Reading side-chain swaps in an antibody against a Vibrio HPt domain

The starting design is an antibody Fv that sits across the helices of an HPt domain-containing protein from Vibrio. Every structure and binding outcome here comes from prediction, not measurement.

Target sequence: MLDFNTIKAMVDNDEDVIMVLLATYLEDYGDCVDKITTLVESHDWHELFLFSHSLKGTLKIIGENSVTQRLENIEHAARQNQAPLNEDLEHAKSELAAIQSQIQHYLANENAYE

Starting design: VH: EVQLVQSGAEVKKPGASVKVSCKASGYTKHDLRMYWVRQAPGQGLEWIGEILILILRLNFNEKFKSRATLTVDTSTSTAYLELSSLRSEDTAVYYCARGFGGLYWGQGTLVTVSS VL: DIQMTQSPSSLSASVGDRVTITCKASQNISNSLAWFQQKPGKAPKGLIRSADTLQSGVPSRFSGSGSGTDFTLTISSLQPEDFATYYCQQRSFLSRTFGQGTKVEIK

The two are predicted to dock like this:
Amino acid sequence: MLDFNTIKAMVDNDEDVIMVLLATYLEDYGDCVDKITTLVESHDWHELFLFSHSLKGTLKIIGENSVTQRLENIEHAARQNQAPLNEDLEHAKSELAAIQSQIQHYLANENAYE
Amino acid sequence: EVQLVQSGAEVKKPGASVKVSCKASGYTKHDLRMYWVRQAPGQGLEWIGEILILILRLNFNEKFKSRATLTVDTSTSTAYLELSSLRSEDTAVYYCARGFGGLYWGQGTLVTVSS
Amino acid sequence: DIQMTQSPSSLSASVGDRVTITCKASQNISNSLAWFQQKPGKAPKGLIRSADTLQSGVPSRFSGSGSGTDFTLTISSLQPEDFATYYCQQRSFLSRTFGQGTKVEIK
């Protein structure tokens, strides 16, 4: 889950920058669950490694520290040309969907976050 | 409205480097990403890479990763592409672009590589 | 690497015609597709992002559809200013790949 206080501190509470940052995340990763699913089903381990590495790095920069542990396991398995553990995949997909909902809710309300 | 103004045309010899600038006017914090694309004469568009300014994330076409450098000077709202080890096939118009989905484009910079 | 194939490579049409351009991805890219317009001697211009979302200032005669591997750009009533080359671009997996382009000529 994202901590919006951390994100706000990162951008000196500039709400316009927060909105663009979150919109940029959705542009790059808004369908990341589908993309991870496609890469796993196609056994494209090299692309899964690159994608999960980049997604993990972006989430760490904006202060996420839960799903990034799952993405690290997925990244490691993919780097070894191995399928990730189903447990890691299921938890990562669930947490990423929740993060996307957080961002979508934030963008819809502009000023509100709980 | 964002306007992107690029540096002028360049003529280079093989093995040299070129540095193309792209200055945003009307830019604010709303435009976090700068894309770079090129177009060889009579050819289609080819993505070089991008820089996500706020978090300094770089993302490259693997074809260019070893030769391309992307930087930003936020104090002047100017982005730079440097391409090294130039070859004749690098002759192209080089564009910068910004906005979601590449909405705004610079006017292009012709780089000619000839011996 | 994701390959993008556009069809047709060129077409001629009259003002008022409905024009359809297709773009096919070599693998599932969900809705991560953009369309661009480039007039001769000019920089490209963004038309559509996320497969179906019109960019600001783009006339409503332009529309995009599709997901997965098959995508379509439609111009519902071709205008003289629509003479251009059109490119699709996949934006999935942190890569960006353009199609070869489709040249639209006005009769």

Numbering is sequential along each chain. The target's acidic E27 and D28 draw salt bridges from heavy-chain R33 and R57 and light-chain R91 and R96. Around them, heavy-chain I55 rests on target I61, heavy-chain F100 on target A23, T24 and E27, and light-chain F93 on target K35 and L39. Each mutant is built on and compared with the baseline, the best design so far.

1. Could you say whether heavy-chain I55W is favourable for binding? Result: yes, it is predicted to be, and it becomes the baseline. Isoleucine reaches only target I61, whereas tryptophan spans L21, T58, I61 and I62. The broad ring probably covers this mostly hydrophobic patch better, although light-chain R91 and R96 lose their salt bridges.

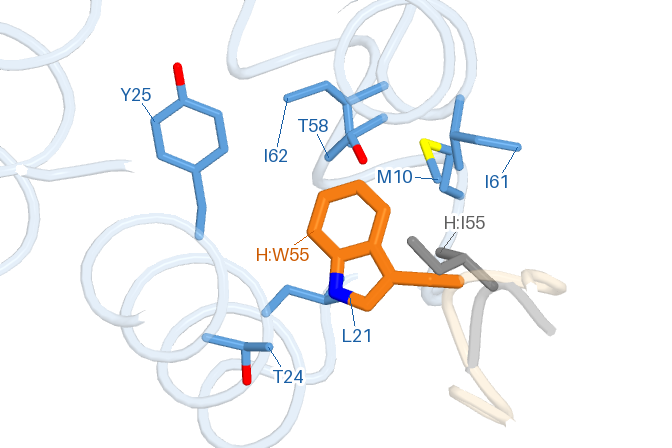
Heavy-chain I55W, with the old side chain gray, the new one orange, and target residues including L21, T58, I61 and I62 blue. Each close-up shows one of several predicted models, with close polar atoms joined by dashes; the discussion ignores those that don't recur across predictions.

2. Can heavy-chain K29I, H30F and W55L be regarded as beneficial? Result: no, they are predicted to be very detrimental, and the baseline stays. The swaps remove the tryptophan ring and the lysine that pairs with target D14. Either loss could matter, but the mutant cannot be placed reliably, so its contacts are unknown.

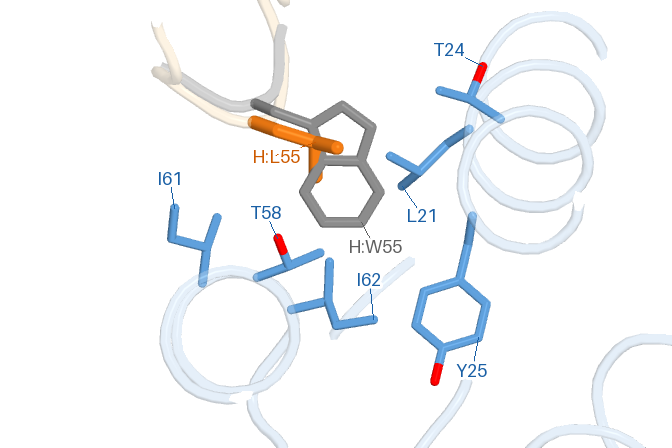
Heavy-chain W55L beside target L21, T58, I61 and I62.

3. How would binding shift with light-chain N31K? Result: it is expected to weaken, so the swap is dropped. Neither side chain holds a steady contact with the target. Other light-chain contacts rearrange, with both gains and losses, and offer no clear explanation.

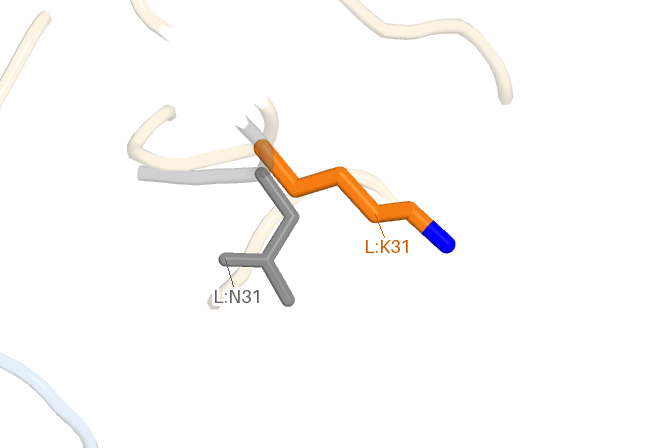
Light-chain N31K, with no target residue close enough to draw.

4. Are heavy-chain Y30H's aromatic counterpart reversed, H30Y, and F100L favourable together with light-chain S30F and N31K? Result: yes, the prediction is favourable, and all four carry forward. Light-chain F30 lies against target K35 and T38, where serine met D31. Heavy-chain Y30 trades target D16 and V20 for V17, and heavy-chain L100 meets target A23 and E27. The light-chain R91 and R96 salt bridges return. No single swap earns the credit, and N31K still makes no lasting contact.

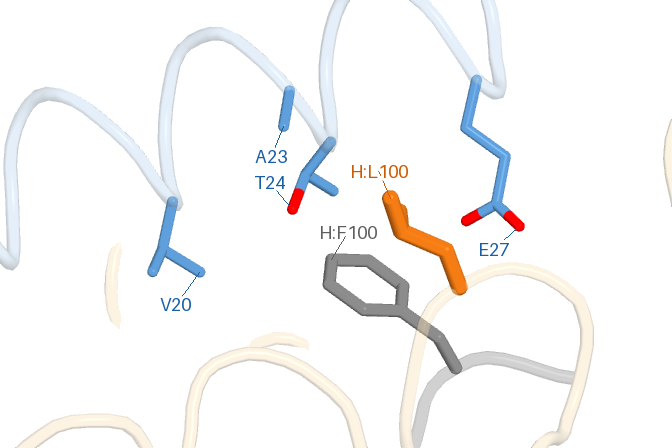
Heavy-chain F100L beside target V20, A23, T24 and E27.

5. Do heavy-chain W55P and L100T with light-chain S92D and L94I benefit engagement? Result: no, they are computed to be inconsequential and are not kept. Proline gives up most of the tryptophan's packing, but light-chain D92 gains a salt bridge to target K35, and heavy-chain Y35 a hydrogen bond to target E27. The gains may offset the losses.

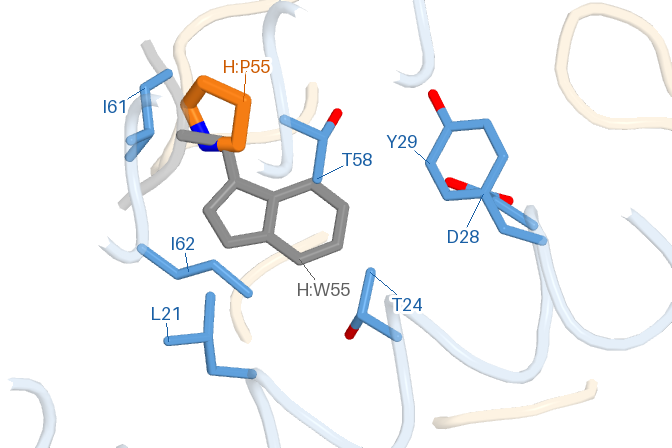
Heavy-chain W55P beside target L21, T58 and I61.

6. How would binding shift if the binder took on heavy-chain L54G? Result: it is predicted to stay about the same, so leucine remains. Leucine leans on target L21, while glycine only grazes target I61. That leucine contact appears dispensable here.

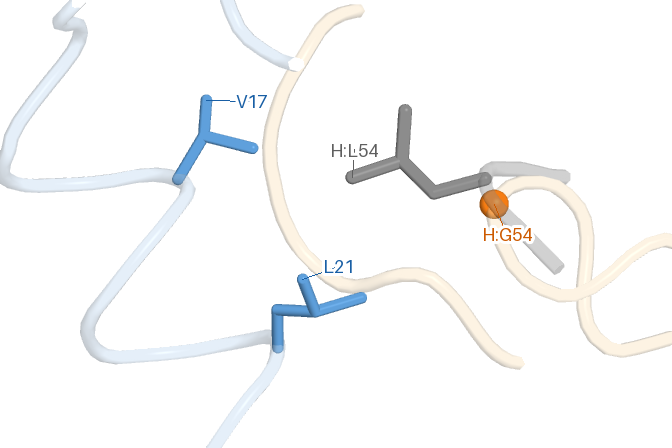
Heavy-chain L54G beside target V17 and L21.

7. Could you say whether light-chain L94R is a favourable change? Result: yes, it is modelled as favourable and joins the baseline. Leucine rests on target D28, whereas arginine forms a salt bridge with E47 and lies along L50. Its length and charge probably suit this acid beside a hydrophobic residue. Heavy-chain R57 also gains a hydrogen bond to target S54.

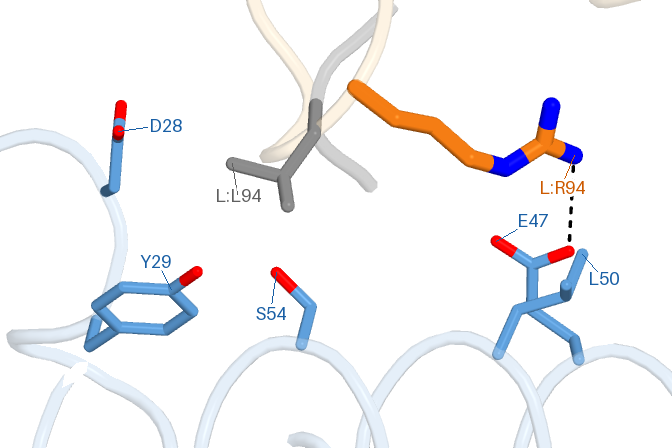
Light-chain L94R beside target D28, E47, L50 and S54.

8. Can heavy-chain L54M and G101K with light-chain F93N be considered beneficial? Result: no, predicted binding falls sharply, and they are discarded. Light-chain N93 hydrogen-bonds to target S54 but loses the phenylalanine's contacts with target L50 and F51. Heavy-chain K101 lacks glycine's backbone hydrogen bond to target E27, and the methionine makes only glancing contacts. Any of these could contribute.

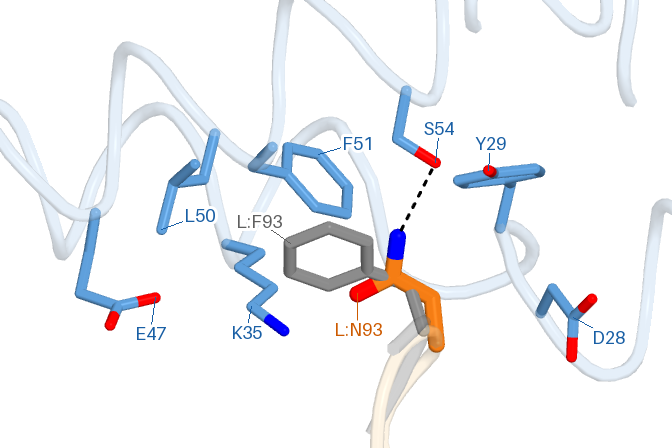
Light-chain F93N beside target Y29, L50, F51 and S54.

9. How would binding respond to heavy-chain Y30R, R33D, W55E and L100V? Result: it is expected to weaken greatly, and the baseline holds. No dependable pose emerges. Plausibly, aspartate is repelled where arginine paired with target E27 and D28, and glutamate suits the tryptophan's hydrophobic patch poorly.

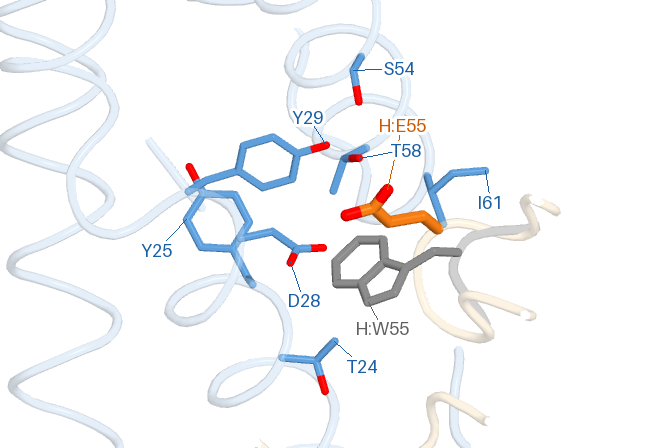
Heavy-chain W55E, laid onto the earlier design's pose, near target Y25, D28, T58 and I61.

10. Is the set of heavy-chain Y30H, D31V, R33K and G101N favourable? Result: no, it is predicted to be unfavourable and is set aside. Lysine keeps arginine's salt bridge to target E27 but not to D28, and asparagine loses glycine's backbone bond to target E27. A looser hold on this acidic pair may outweigh the histidine's new hydrogen bond to target D14.

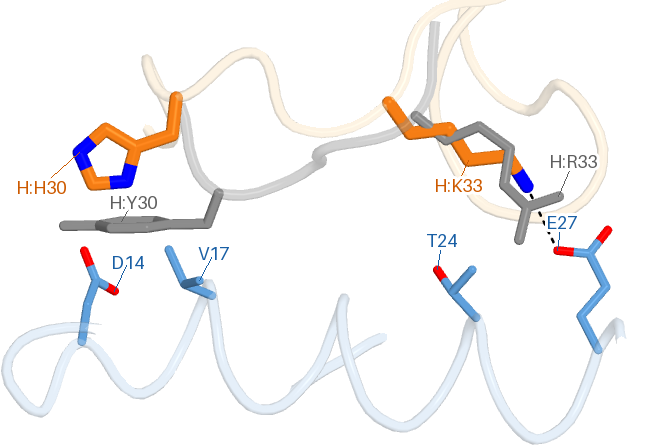
Heavy-chain Y30H and R33K, with the old binder laid onto the new pose, near target D14, V17 and E27.

11. Can heavy-chain L32Y and M34T with light-chain R96K be regarded as beneficial? Result: yes, they are computed to be, and they form the new baseline. Their own contacts do not explain it: tyrosine only brushes target V20 and T24, threonine has no steady contact, and lysine loses arginine's salt bridge to target D28. The benefit may be indirect, since heavy-chain W55 gains a hydrogen bond to target D28, and the light-chain S92 backbone gains one to target K35.

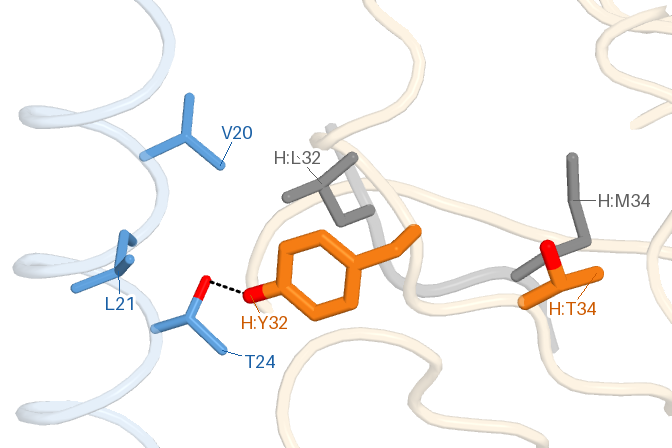
Heavy-chain L32Y and M34T with target V20, L21 and T24.

12. How would binding shift with heavy-chain L56K and light-chain N28T, F30Y and S92R? Result: it is predicted to weaken markedly, so none is kept. In the baseline, light-chain F30 and S92 both engage target K35, and heavy-chain L56 touches target I61. New positive charges might sit badly at these spots, but the mutant's placement is too uncertain to tell.

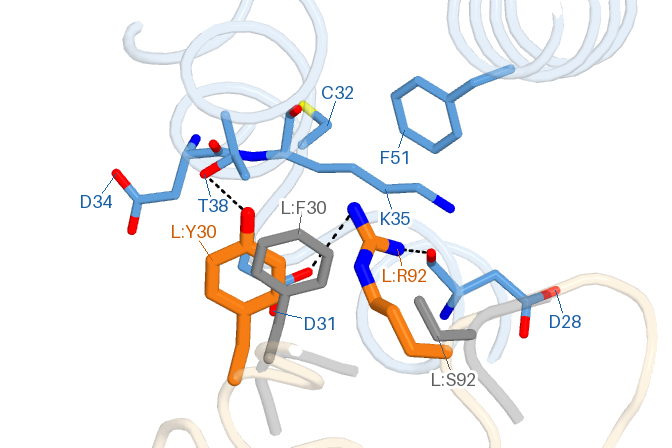
Light-chain F30Y and S92R beside target D31, D34, K35 and T38.

13. Would you call heavy-chain L52N favourable for binding? Result: it is neutral in the prediction, and the baseline is unchanged. Both side chains merely skim target D28, so polarity here may matter little. Extra contacts with target D16 and V17 elsewhere bring no clear gain.

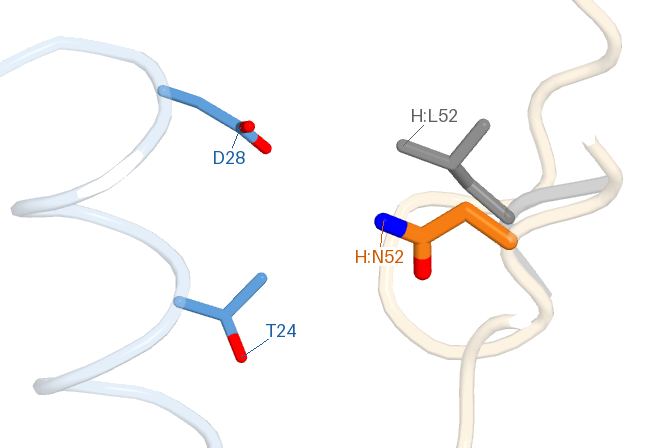
Heavy-chain L52N beside target T24 and D28.

14. Is heavy-chain Y32R beneficial for engaging the target? Result: no, it is modelled as inconsequential, and tyrosine stays. Arginine settles against target V20, which tyrosine only brushes, but its charge finds no salt-bridge partner.

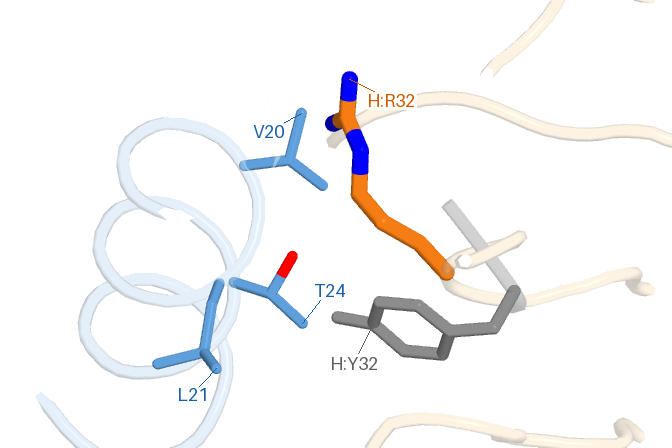
Heavy-chain Y32R beside target V20, L21 and T24.

15. How would binding change if the binder took on light-chain S32Y? Result: it is expected to weaken, so serine stays. Serine hardly reaches target E27 and D31, while tyrosine presses on target D28, Y29 and D31 and hydrogen-bonds to the D31 backbone. Light-chain F93, however, loses target K35. The larger ring may disturb its neighbours, so added contacts need not help.

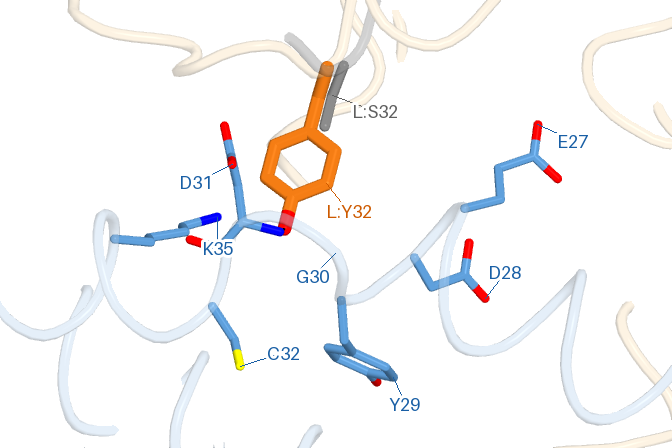
Light-chain S32Y beside target D28, Y29, D31 and K35.

16. Could you say whether heavy-chain W55R is favourable? Result: no, it is predicted to be strongly unfavourable, and tryptophan remains. Arginine forms a salt bridge with target D28 and a hydrogen bond with T58, but gives up target L21, T24, Y25 and I62. Charge pairing apparently cannot pay for putting a charged group on this patch in place of the ring.

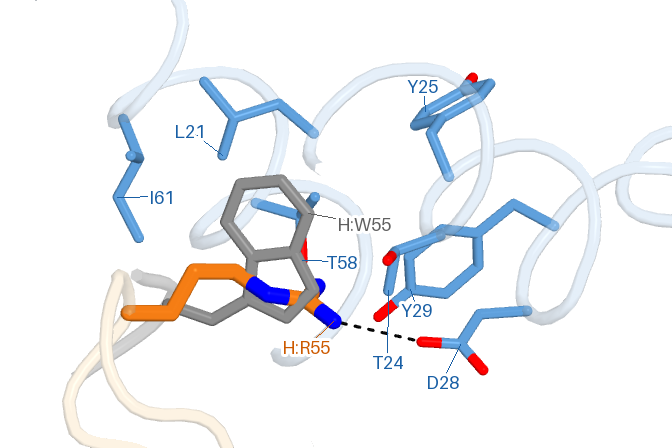
Heavy-chain W55R beside target L21, Y25, D28 and T58.

17. Can heavy-chain I53L and L56G with light-chain I29V be counted as beneficial? Result: no, they are computed to be inconsequential and are left out. The two conservative swaps involve no steady target contact. Glycine loses leucine's contact with target I61, but heavy-chain W55 picks that residue up, perhaps compensating.

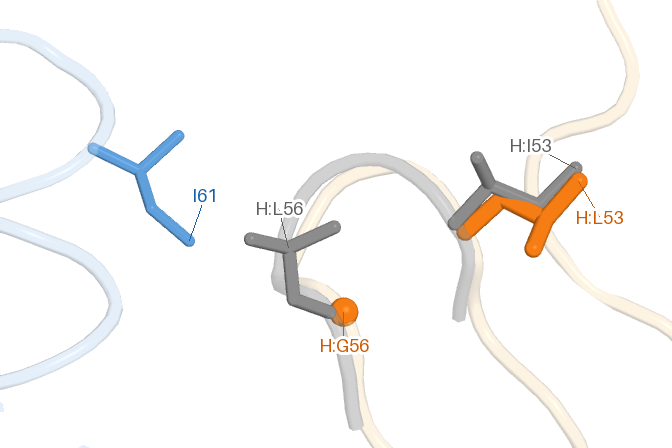
Heavy-chain L56G and I53L with target I61.

18. How would binding shift with heavy-chain R57S and L100A and light-chain F30H? Result: it is predicted to weaken greatly, and the baseline stands. Serine loses arginine's hydrogen bonds to target Y29, S54 and T58, and alanine surrenders most of leucine's packing on target A23, T24 and E27. Histidine keeps much of phenylalanine's footprint, so the shortened heavy-chain residues are the likelier causes, though neither swap is tested alone.

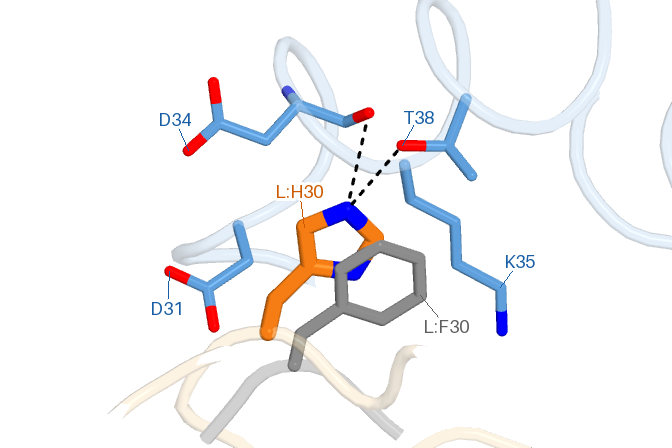
Light-chain F30H beside target D31, D34, K35 and T38.

The best design overall is mutant 11, with a confidently modelled interface and far better predicted binding than the start. It carries heavy-chain H30Y, L32Y, M34T, I55W and F100L, and light-chain S30F, N31K, L94R and R96K.

Final design: VH: EVQLVQSGAEVKKPGASVKVSCKASGYTKYDYRTYWVRQAPGQGLEWIGEILILWLRLNFNEKFKSRATLTVDTSTSTAYLELSSLRSEDTAVYYCARGLGGLYWGQGTLVTVSS VL: DIQMTQSPSSLSASVGDRVTITCKASQNIFKSLAWFQQKPGKAPKGLIRSADTLQSGVPSRFSGSGSGTDFTLTISSLQPEDFATYYCQQRSFRSKTFGQGTKVEIK

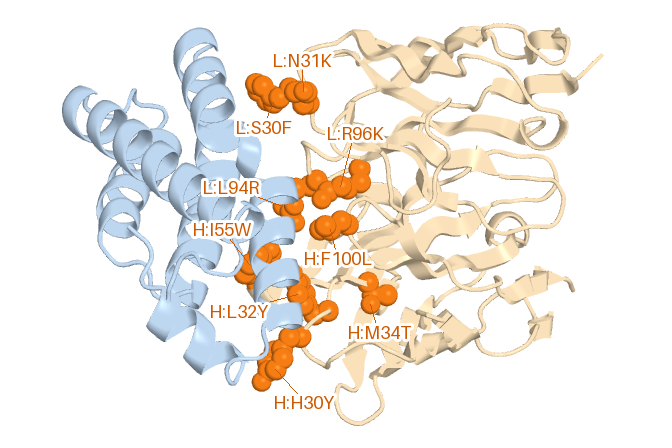
The whole final complex, with the target pale blue, the binder pale orange, and side chains that differ from the start as orange spheres.

Against this target, the predictions favour tryptophan at heavy-chain 55, covering the patch around target L21, Y25, T58 and I62, and arginine at light-chain 94. Each helps as a lone swap, although the arginine's salt bridge to target E47 is not among the final contacts. On evidence from combined swaps, they also favour heavy-chain R33 and G101 facing target E27 and D28, a long hydrogen-bond donor at heavy-chain 57, and nonpolar packing from heavy-chain L100 and light-chain F30 and F93.

Heavy-chain positions 32, 52 and 54 tolerate the single swaps tried. The predictions argue against a charge at heavy-chain 55 and a bulky ring at light-chain 32, and less directly against shortening heavy-chain R33 or R57 or adding a side chain at heavy-chain 101.